Side-chain substitutions in a nanobody against an SCP2 domain protein

The target is an SCP2 sterol-binding domain-containing protein from Actinomycetota.

Target sequence: MTTGTSERRRSPAAAFFDDLAGRGCEPLLKNVSGTIRFDLDDGGRVEHWSVSIDEGDVAVSHSRARADAVIRLAKSTFEGMIGGRVNAMAATLRGELVAEGDLSLMTMFQRVFPGPAGT

Starting nanobody (VHH), numbered sequentially along the chain: QVQLVESGGGLVQAGGSLRLSCAASGSISSIDMMGWYRQAPGKQREVVATSYSSGNTNYADSVKGRFTISRDNDKNTVDLQMNNLKPEDTADYYCRAVVEDSDDYDEAYWGQGTQVTVSS

Co-folded model of the target and the binder:
């Protein structure tokens, strides 16, 4: 029996996606369209976060459905990225981040991640 | 409930080869990922290689060109062929499987590990 559903919704990762969806239109993604699924691994489960972008209009859902890009990584690594502590390229080289599909979509999406300096 | 059993570890001289094997059994609906991770003494567990149901594979940079992952979906097995082994490859090697469960989550399982020791 699993518990703690409310805590998952309040994790830094969940807060990031909730905030992104709440904006509706994200100017940094104005010329971006496509669907990116983030599979976040917490050690015992892998959470699905699907981000659909239509020329900057963002919607977020929990779906394993097909996406133009799928990004797989540890939940803690993702939370390091949104907190500006982890560089995505370095994580990819260590095999900690696995990306499939539309690489240019993934590159354009990273614009929304806060950086420690000079993102 | 899914159980993972590894085999194939042992002691080998530097430059040698080993093949690890892992079999998944139990109540298995669909496996998205099977892969190999390792943990050396005093270090954190790290990914070595993963194989996805899409057919994609991924390798840590430190093992590219030397290790090959292969997967048999009919038998629910994953193997790791390790060539040109180096002392820094010495670690406990763990099999992992991510099994599709629901739209919200997949369940992840670990094996108990198999020791690989590479002597110089």
């Amino acid at each position: 029996m699993t518990t703690g559903t409310s805590e998952r919704r309040r994790s830094p990762a969940a807060a990031f996606f909730d905030d992104l969806a709440g904006r509706g239109c994200e100017p940094l993604l104005k010329n971006v369209s496509g669907t990116i699924r983030f599979d976040l691994d917490d050690g015992g489960r892998v959470e699905h976060w699907s981000v659909s972008i239509d020329e900057g209009d963002v919607a977020v859902s929990h779906s394993r459905a097909r996406a133009d890009a799928v990004i797989r990584l540890a939940k803690s690594t993702f939370e390091g990225m949104i907190g500006g502590r982890v560089n995505a390229m370095a994580a990819t080289l260590r095999g900690e981040l696995v990306a499939e599909g539309d690489l240019s979509l993934m590159t354009m999406f990273q614009r929304v991640f806060p950086g420690p300096a000079g993102t | 409930q899914v159980q993972l059993v590894e085999s194939g570890g042992g002691l080998v001289q530097a430059g040698g080869s080993l093949r690890l094997s892992c079999a998944a059994s139990g109540s298995i609906s669909s496996i998205d990922m099977m892969g190999w991770y390792r943990q050396a003494p005093g270090k954190q567990r790290e990914v070595v290689a993963t194989s996805y149901s899409s057919g994609n594979t991924n390798y840590a940079d430190s093992v590219k060109g030397r290790f090959t992952i292969s997967r048999d979906n009919d038998k629910n097995t994953v193997d790791l062929q390790m060539n040109n082994l180096k002392p820094e490859d010495t670690a406990d090697y763990y099999c992992r499987a991510v099994v599709e469960d629901s739209d919200d989550y997949d369940e992840a399982y670990w094996g108990q590990g198999t020791q690989v020791t590479v002597s110089s």

Every structure and every effect on binding described here is a computational prediction, and none has been measured.

The first step, V98→A in the binder's CDR3, is predicted to destabilize the complex severely. The valine rests against target V46, and with alanine in its place the nanobody cannot be placed reliably on the target. Trimming away the valine's methyl groups may remove hydrophobic contact that the starting design depends on. That design remains the incumbent, the sequence on which the next substitution is made.

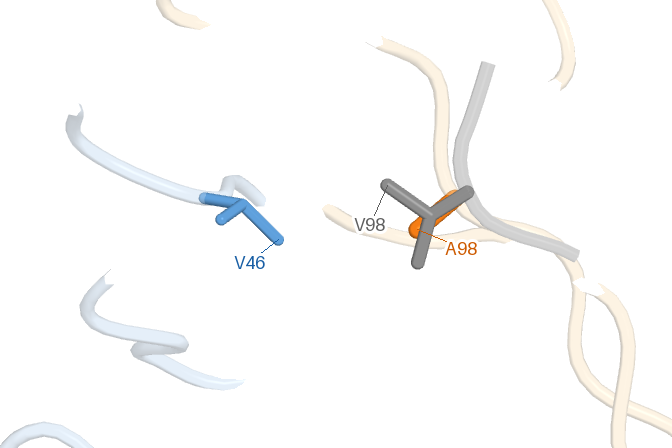
V98→A overlaid on the incumbent's pose near target V46, with the old side chain gray, the new one orange and target residues blue. These views use one predicted model apiece and draw its polar contacts as dashes; a bond that most other predictions lack is treated as absent in the text.

With D32→W/Y105→L/E107→H, predicted binding is much weaker. Binder D32 in CDR1 forms a salt bridge with target R72, although it also sits near the like-charged target D39. In CDR3, Y105 lies against target R45 and E47, and E107 against R45. The variant has no dependable binding mode. Removing acids near arginines is a plausible cost, but the substitutions cannot be judged separately.

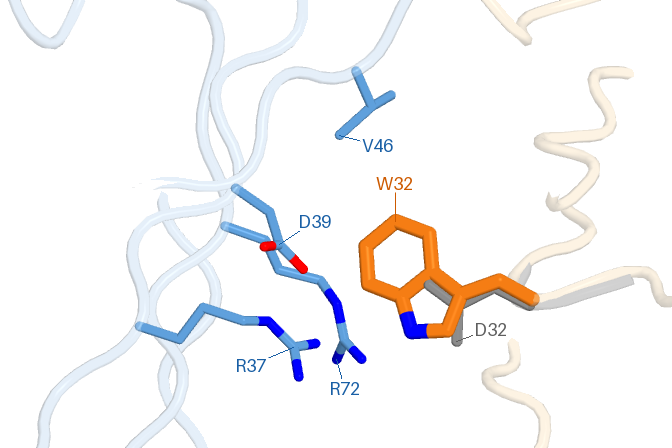
D32→W superimposed on the incumbent's pose, with target R37, D39, V46 and R72.

Next, Y52→E/D106→H/E107→Y underperforms badly in silico. Binder Y52 in CDR2 leans on target R72 and V98. Binder D106 pairs its backbone with target V46, hydrogen bonds to H48 and forms a salt bridge with R64. No convincing pose emerges for the variant, which gives up the ring at 52, the charge at 106 and the glutamate beside target R45 all at once.

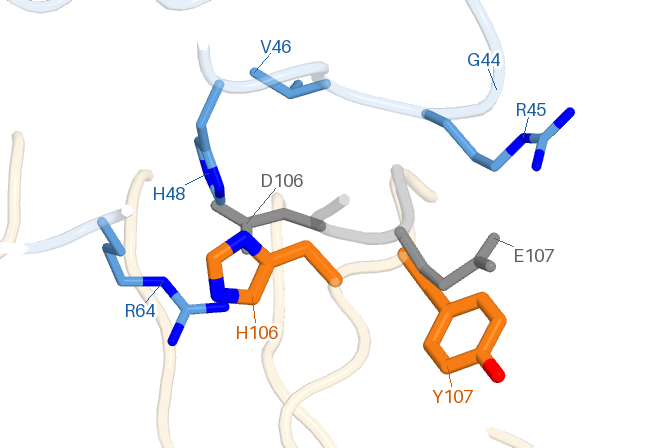
D106→H/E107→Y laid over the incumbent's pose, with target G44, R45, V46, H48 and R64.

S54→Y is expected to reduce affinity. This CDR2 serine hydrogen bonds to target E100. Tyrosine also has a hydroxyl, but carries it at the far end of a rigid ring, where it probably cannot serve the same partner. The variant's placement is too uncertain to confirm that.

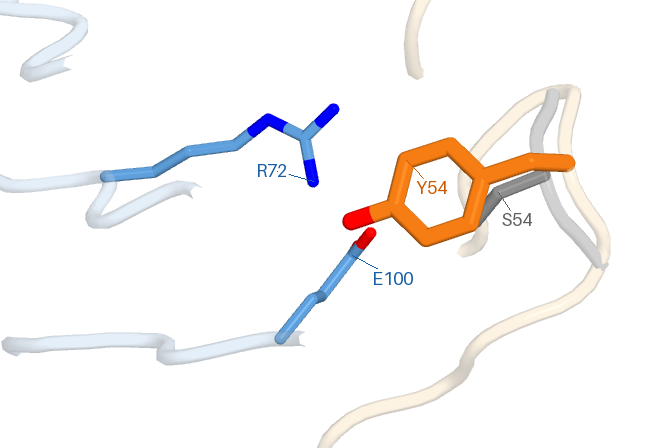
S54→Y overlaid on the incumbent's pose beside target R72 and E100.

At the same position, S54→M gives weaker predicted binding. Methionine is flexible, but its side chain has no hydrogen bond donor for target E100, and again the pose is unresolved. Both results would fit a site that prefers a short polar residue.

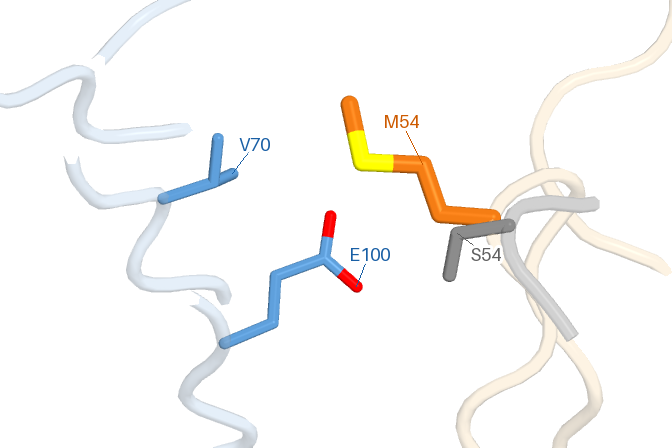
S54→M with target V70 and E100.

N58→H, also in CDR2, is predicted to stabilize the complex. Histidine sits against target V98 as asparagine did, and its flat ring may cover the valine better. Other contacts shift too: binder Y105 gains a backbone hydrogen bond to target R64, and binder W110 bonds to the backbone of target G43. Meanwhile binder V47 leaves target G95, and binder D104 loses its backbone pairing with target H48. The benefit may therefore come partly from a resettling of the interface. This variant becomes the incumbent.

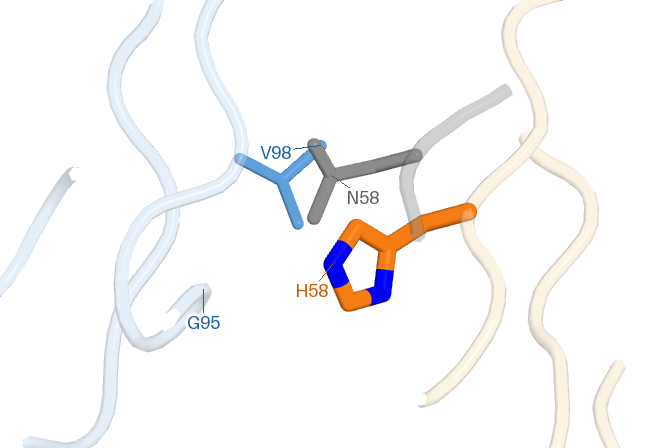
N58→H with target G95 and V98.

Against that incumbent, R96→H/S102→N/D103→R underperforms in silico. Binder R96 makes a salt bridge with target D41 and a hydrogen bond to the backbone of G43, whereas the shorter, mostly neutral histidine manages only a hydrogen bond to D41. Further along CDR3, a backbone bond to target R64 passes from position 102 to 103, and the one from binder Y105 disappears. The lost salt bridge is a reasonable suspect, though this step does not isolate it.

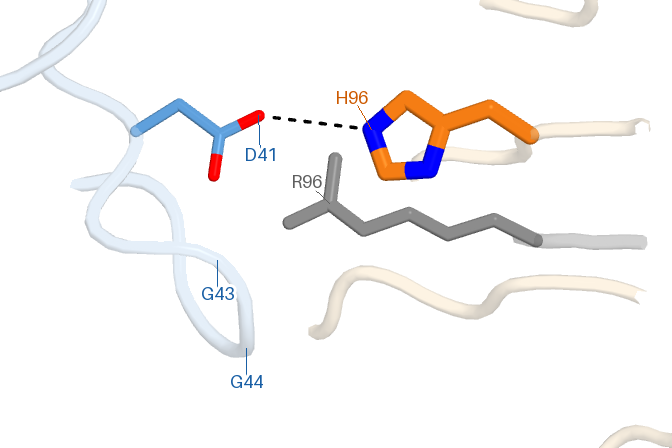
R96→H with target D41, G43 and G44.

R96→T on its own is expected to reduce affinity sharply. Threonine has neither the charge to pair with target D41 nor arginine's reach toward target G43, and no reliable complex is obtained. As a single substitution, this is more direct evidence that the binder's arginine matters.

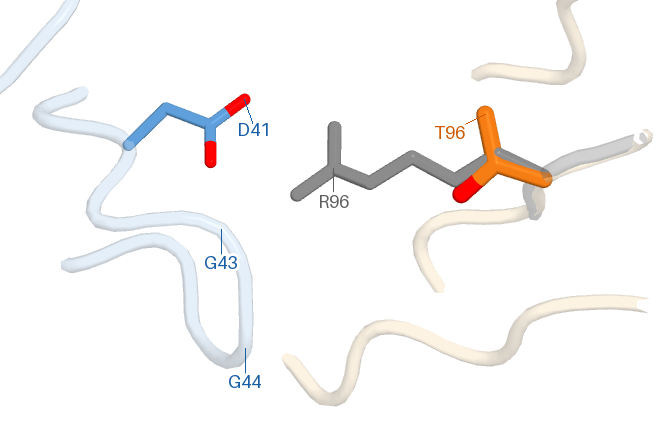
R96→T superimposed on the incumbent's pose, with target D41, G43 and G44.

Predicted binding is weaker with Y52→L. Leucine still touches target R72, but trades the tyrosine's contact with target V98 for one with target E100. Elsewhere, binder D104 regains its backbone pairing with target H48, and binder Y105 loses its bond to target R64. An aromatic face probably suits a surface of arginine and valine better than a branched aliphatic group that ends up beside a carboxylate.

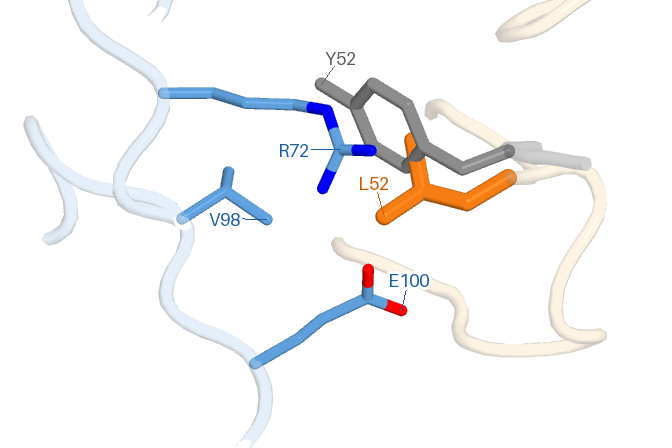
Y52→L with target R72, V98 and E100.

Y52→S is predicted to destabilize the complex. Serine only grazes target R72 and E100, leaving target V98 without the ring's contact, and nearby binder S54 loses its hydrogen bond to target E100. This suggests that the tyrosine both fills space and helps hold CDR2 in position.

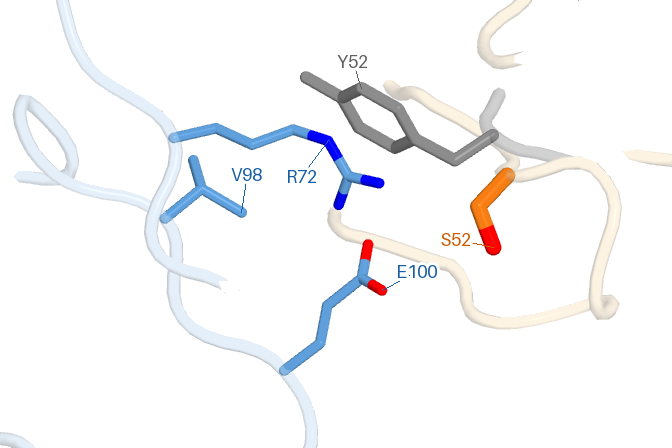
Y52→S with target R72, V98 and E100.

The CDR3 combination E100→Y/Y105→L/D106→W makes predicted binding far weaker. In the incumbent, binder E100 and D106 both form salt bridges with target R64, while binder Y105 lies along target R45 and hydrogen bonds to it. The variant replaces both acids with bulky aromatics and drops the hydroxyl at 105, and it finds no trustworthy pose. Lost charge pairing around R64 is a likely contributor, possibly along with crowding.

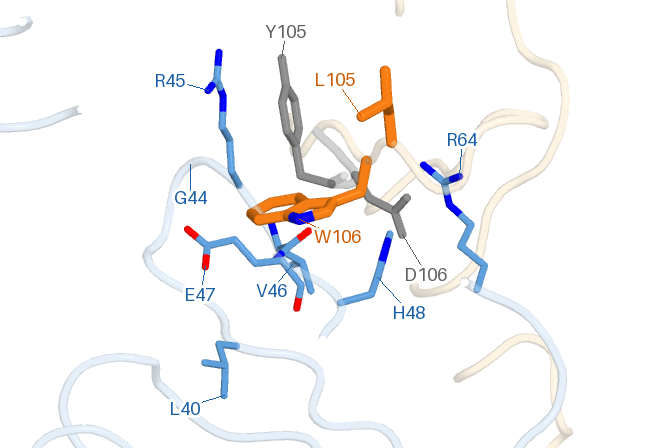
Y105→L/D106→W laid over the incumbent's pose, with target residues including R45, V46, H48 and R64.

S54→T underperforms in silico. Threonine keeps the hydroxyl and adds just a methyl group, yet the hydrogen bond to target E100 is gone and no lasting contact replaces it. Branching may turn the hydroxyl away. Taken with tyrosine and methionine, this points to a need for a small donor in just the right orientation.

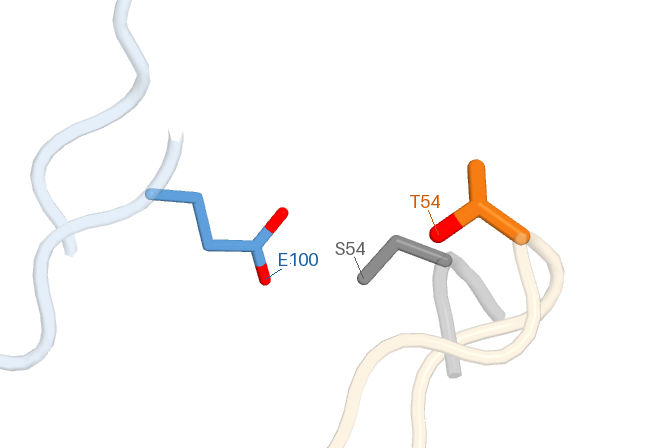
S54→T with target E100.

M33→Q/D101→H/D104→I is expected to enhance affinity. Binder M33 in CDR1 has no persistent contact, and glutamine there only brushes target D41, V46 and R72. Binder position 101 stays at the fringe of target R64. Isoleucine at 104 keeps the contact with target H62 and restores backbone pairing with target H48, while binder Y105 loses its bond to R64. Isoleucine favors an extended backbone, which could help CDR3 lie along the target's strand, but the gain belongs to the set. All three substitutions enter the incumbent.

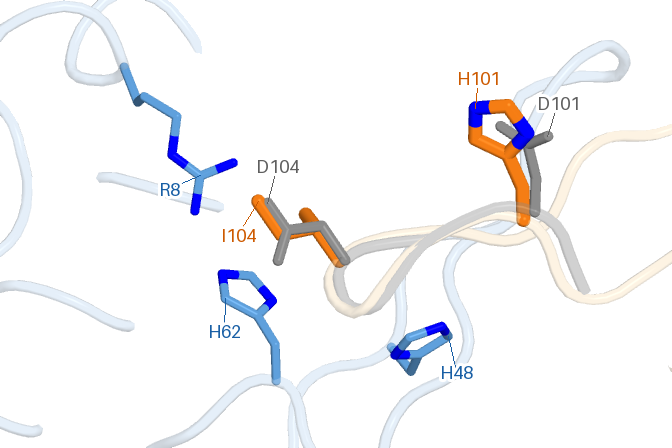
D101→H/D104→I with target R8, H48 and H62.

V98→A is now tried on this background, and it outperforms the incumbent in silico. Alanine retains only a glancing contact with target V46. Binder S30 gains a hydrogen bond to target R64, while binder N56 stops packing against target E100, and binder S102 and W110 lose their bonds to target R64 and G43, respectively. These contacts do not readily explain the gain.

The same substitution was very damaging in the first step, and the two backgrounds differ only at binder positions 33, 58, 101 and 104. Those changes may let the loops settle without the valine's support, so a verdict on a substitution holds only for the sequence in which it was tested. A98 is carried forward.

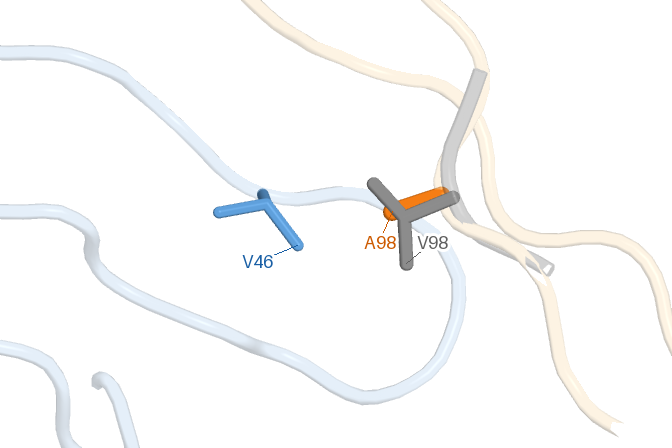
V98→A with target V46.

D32→E/V99→I/I104→D is predicted to destabilize the complex. The longer acid at binder position 32 forms its salt bridge with target R64 instead of R72, and binder S30 loses its bond to R64. Binder position 99 makes no consistent contact with either side chain. Aspartate at 104 keeps both the backbone pairing with target H48 and the contact with H62, so neither requires isoleucine. The change of partner at 32 is the most visible difference, though not a proven cause.

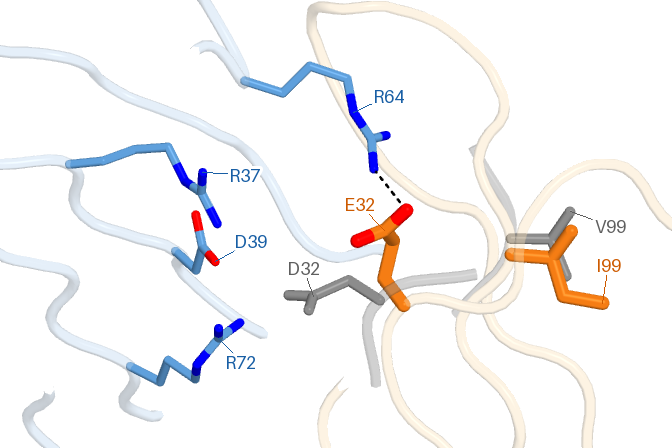
D32→E/V99→I with target R37, D39, R64 and R72.

A large drop in affinity is expected from Y52→D. Aspartate might seem a good partner for target R72, but it removes the ring that covers R72 and target V98, and it puts a negative charge near target E100. The variant cannot be positioned with confidence. As with leucine and serine, the missing ring is the likely problem, here perhaps compounded by repulsion.

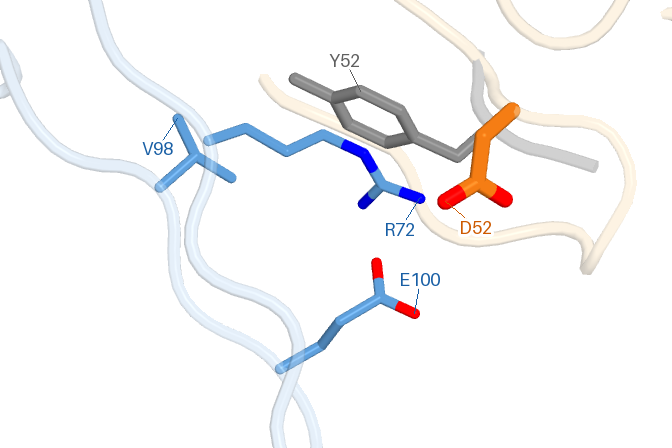
Y52→D overlaid on the incumbent's pose, with target R72, V98 and E100.

For S30→T/D103→G/Y105→V, predicted binding is much weaker. Binder S30 hydrogen bonds to target R64, binder D103 only skims target H48 and the H62 to R64 loop, and binder Y105 engages target R45. Valine cannot reproduce the tyrosine's reach or hydroxyl, and glycine may loosen CDR3. Without a credible pose, the blame cannot be divided.

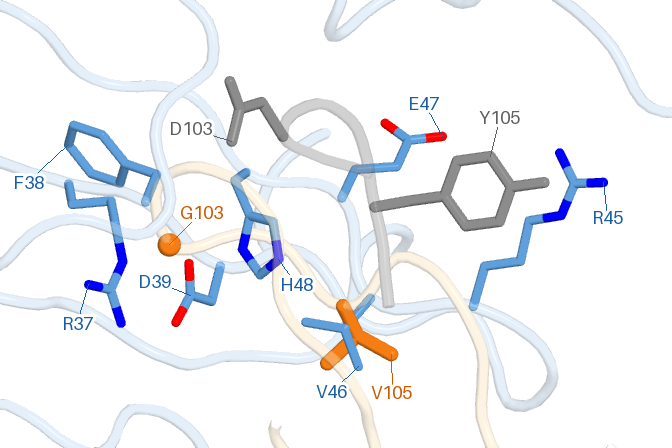
D103→G/Y105→V superimposed on the incumbent's pose, with target residues including R45, V46, E47 and H48.

S54→K/Y105→P/E107→Y underperforms by a wide margin in silico. Binder E107 is by now only in faint contact with target G44, but the other substitutions remove the serine that bonds to target E100 and the tyrosine that holds target R45. Proline also constrains the backbone right beside binder D106, which pairs with the target's strand. No settled binding mode is available to distinguish these effects.

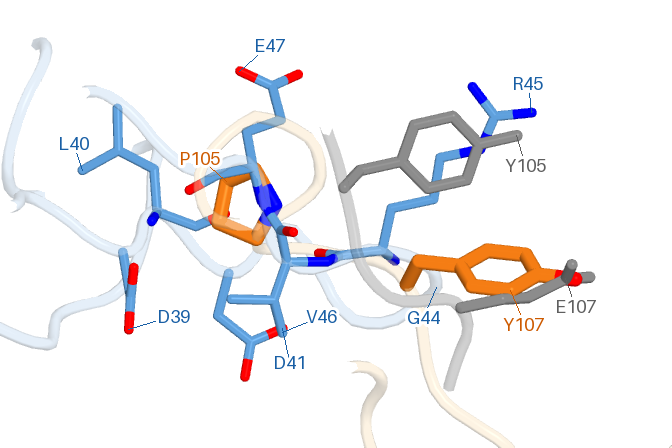
Y105→P/E107→Y laid over the incumbent's pose, with target residues including G44, R45, V46 and E47.

D106→S is predicted to destabilize the complex strongly. Serine preserves the backbone pairing with target V46 and the hydrogen bond to H48, and it even hydrogen bonds to target R64, but the salt bridge is gone. Binder S30 also lets go of R64 and binder D32 loses its salt bridge with target R72, while binder N56 again rests against target E100. With so much of the local bonding intact, the negative charge appears to be what counts at 106, perhaps partly by positioning R64 for CDR1.

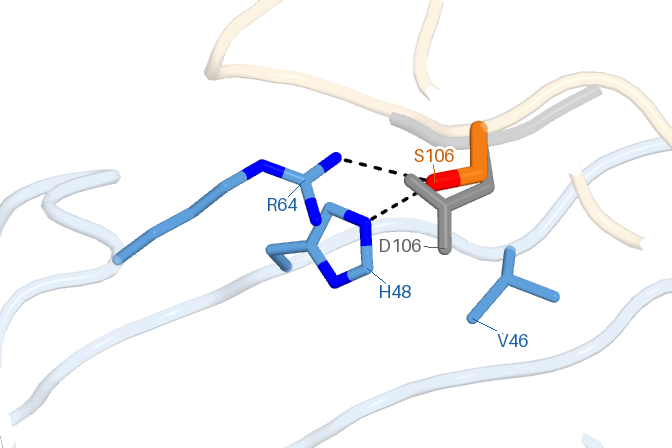
D106→S with target V46, H48 and R64.

The best design overall carries M33→Q/N58→H/V98→A/D101→H/D104→I. Its predicted binding is much stronger than that of the starting nanobody, and its interface is modelled with confidence.

Final sequence: QVQLVESGGGLVQAGGSLRLSCAASGSISSIDQMGWYRQAPGKQREVVATSYSSGNTHYADSVKGRFTISRDNDKNTVDLQMNNLKPEDTADYYCRAAVEHSDIYDEAYWGQGTQVTVSS

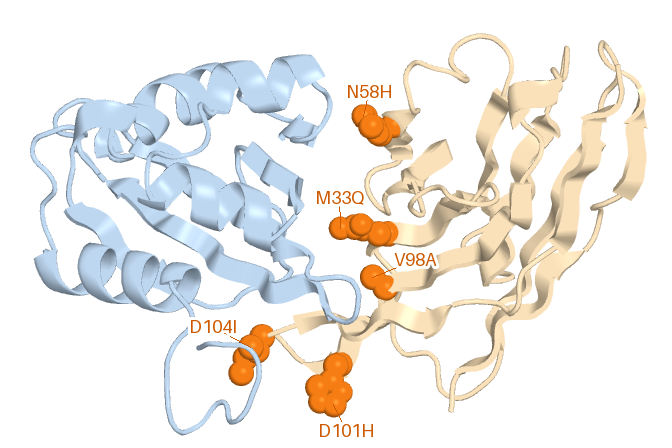
The whole final complex, with the target pale blue, the binder pale orange and the side chains that differ from the start as orange spheres.

The predictions favor a binder whose CDR3 runs along the target's G44 to H48 segment, with the backbones of binder I104, D106 and A108 paired to target H48, V46 and G44. Around that pairing they favor complementary charges. The clearest cases are a long, positive arginine at binder 96 for target D41 and an aspartate at 106 for target R64. Binder E100 also pairs with R64, binder D32 with target R72, and binder Y105 lends its ring and a hydrogen bond to target R45, although these three were changed only in combinations.

In CDR2, the preferred side chains are an aromatic tyrosine at 52 against target R72 and V98, a small serine at 54 that joins binder N56 in bonding to target E100, and histidine at 58 against target V98. Binder Q33, H101 and I104 are favored as a group, and alanine at binder 98 is favored only in the background containing that group and H58.

The predictions argue against removing the charge at binder 96 or 106, replacing the ring at 52 (especially with an acid), and enlarging 54 by even a methyl group. Every combination that replaces Y105 also fares much worse in silico, so that tyrosine is best left in place.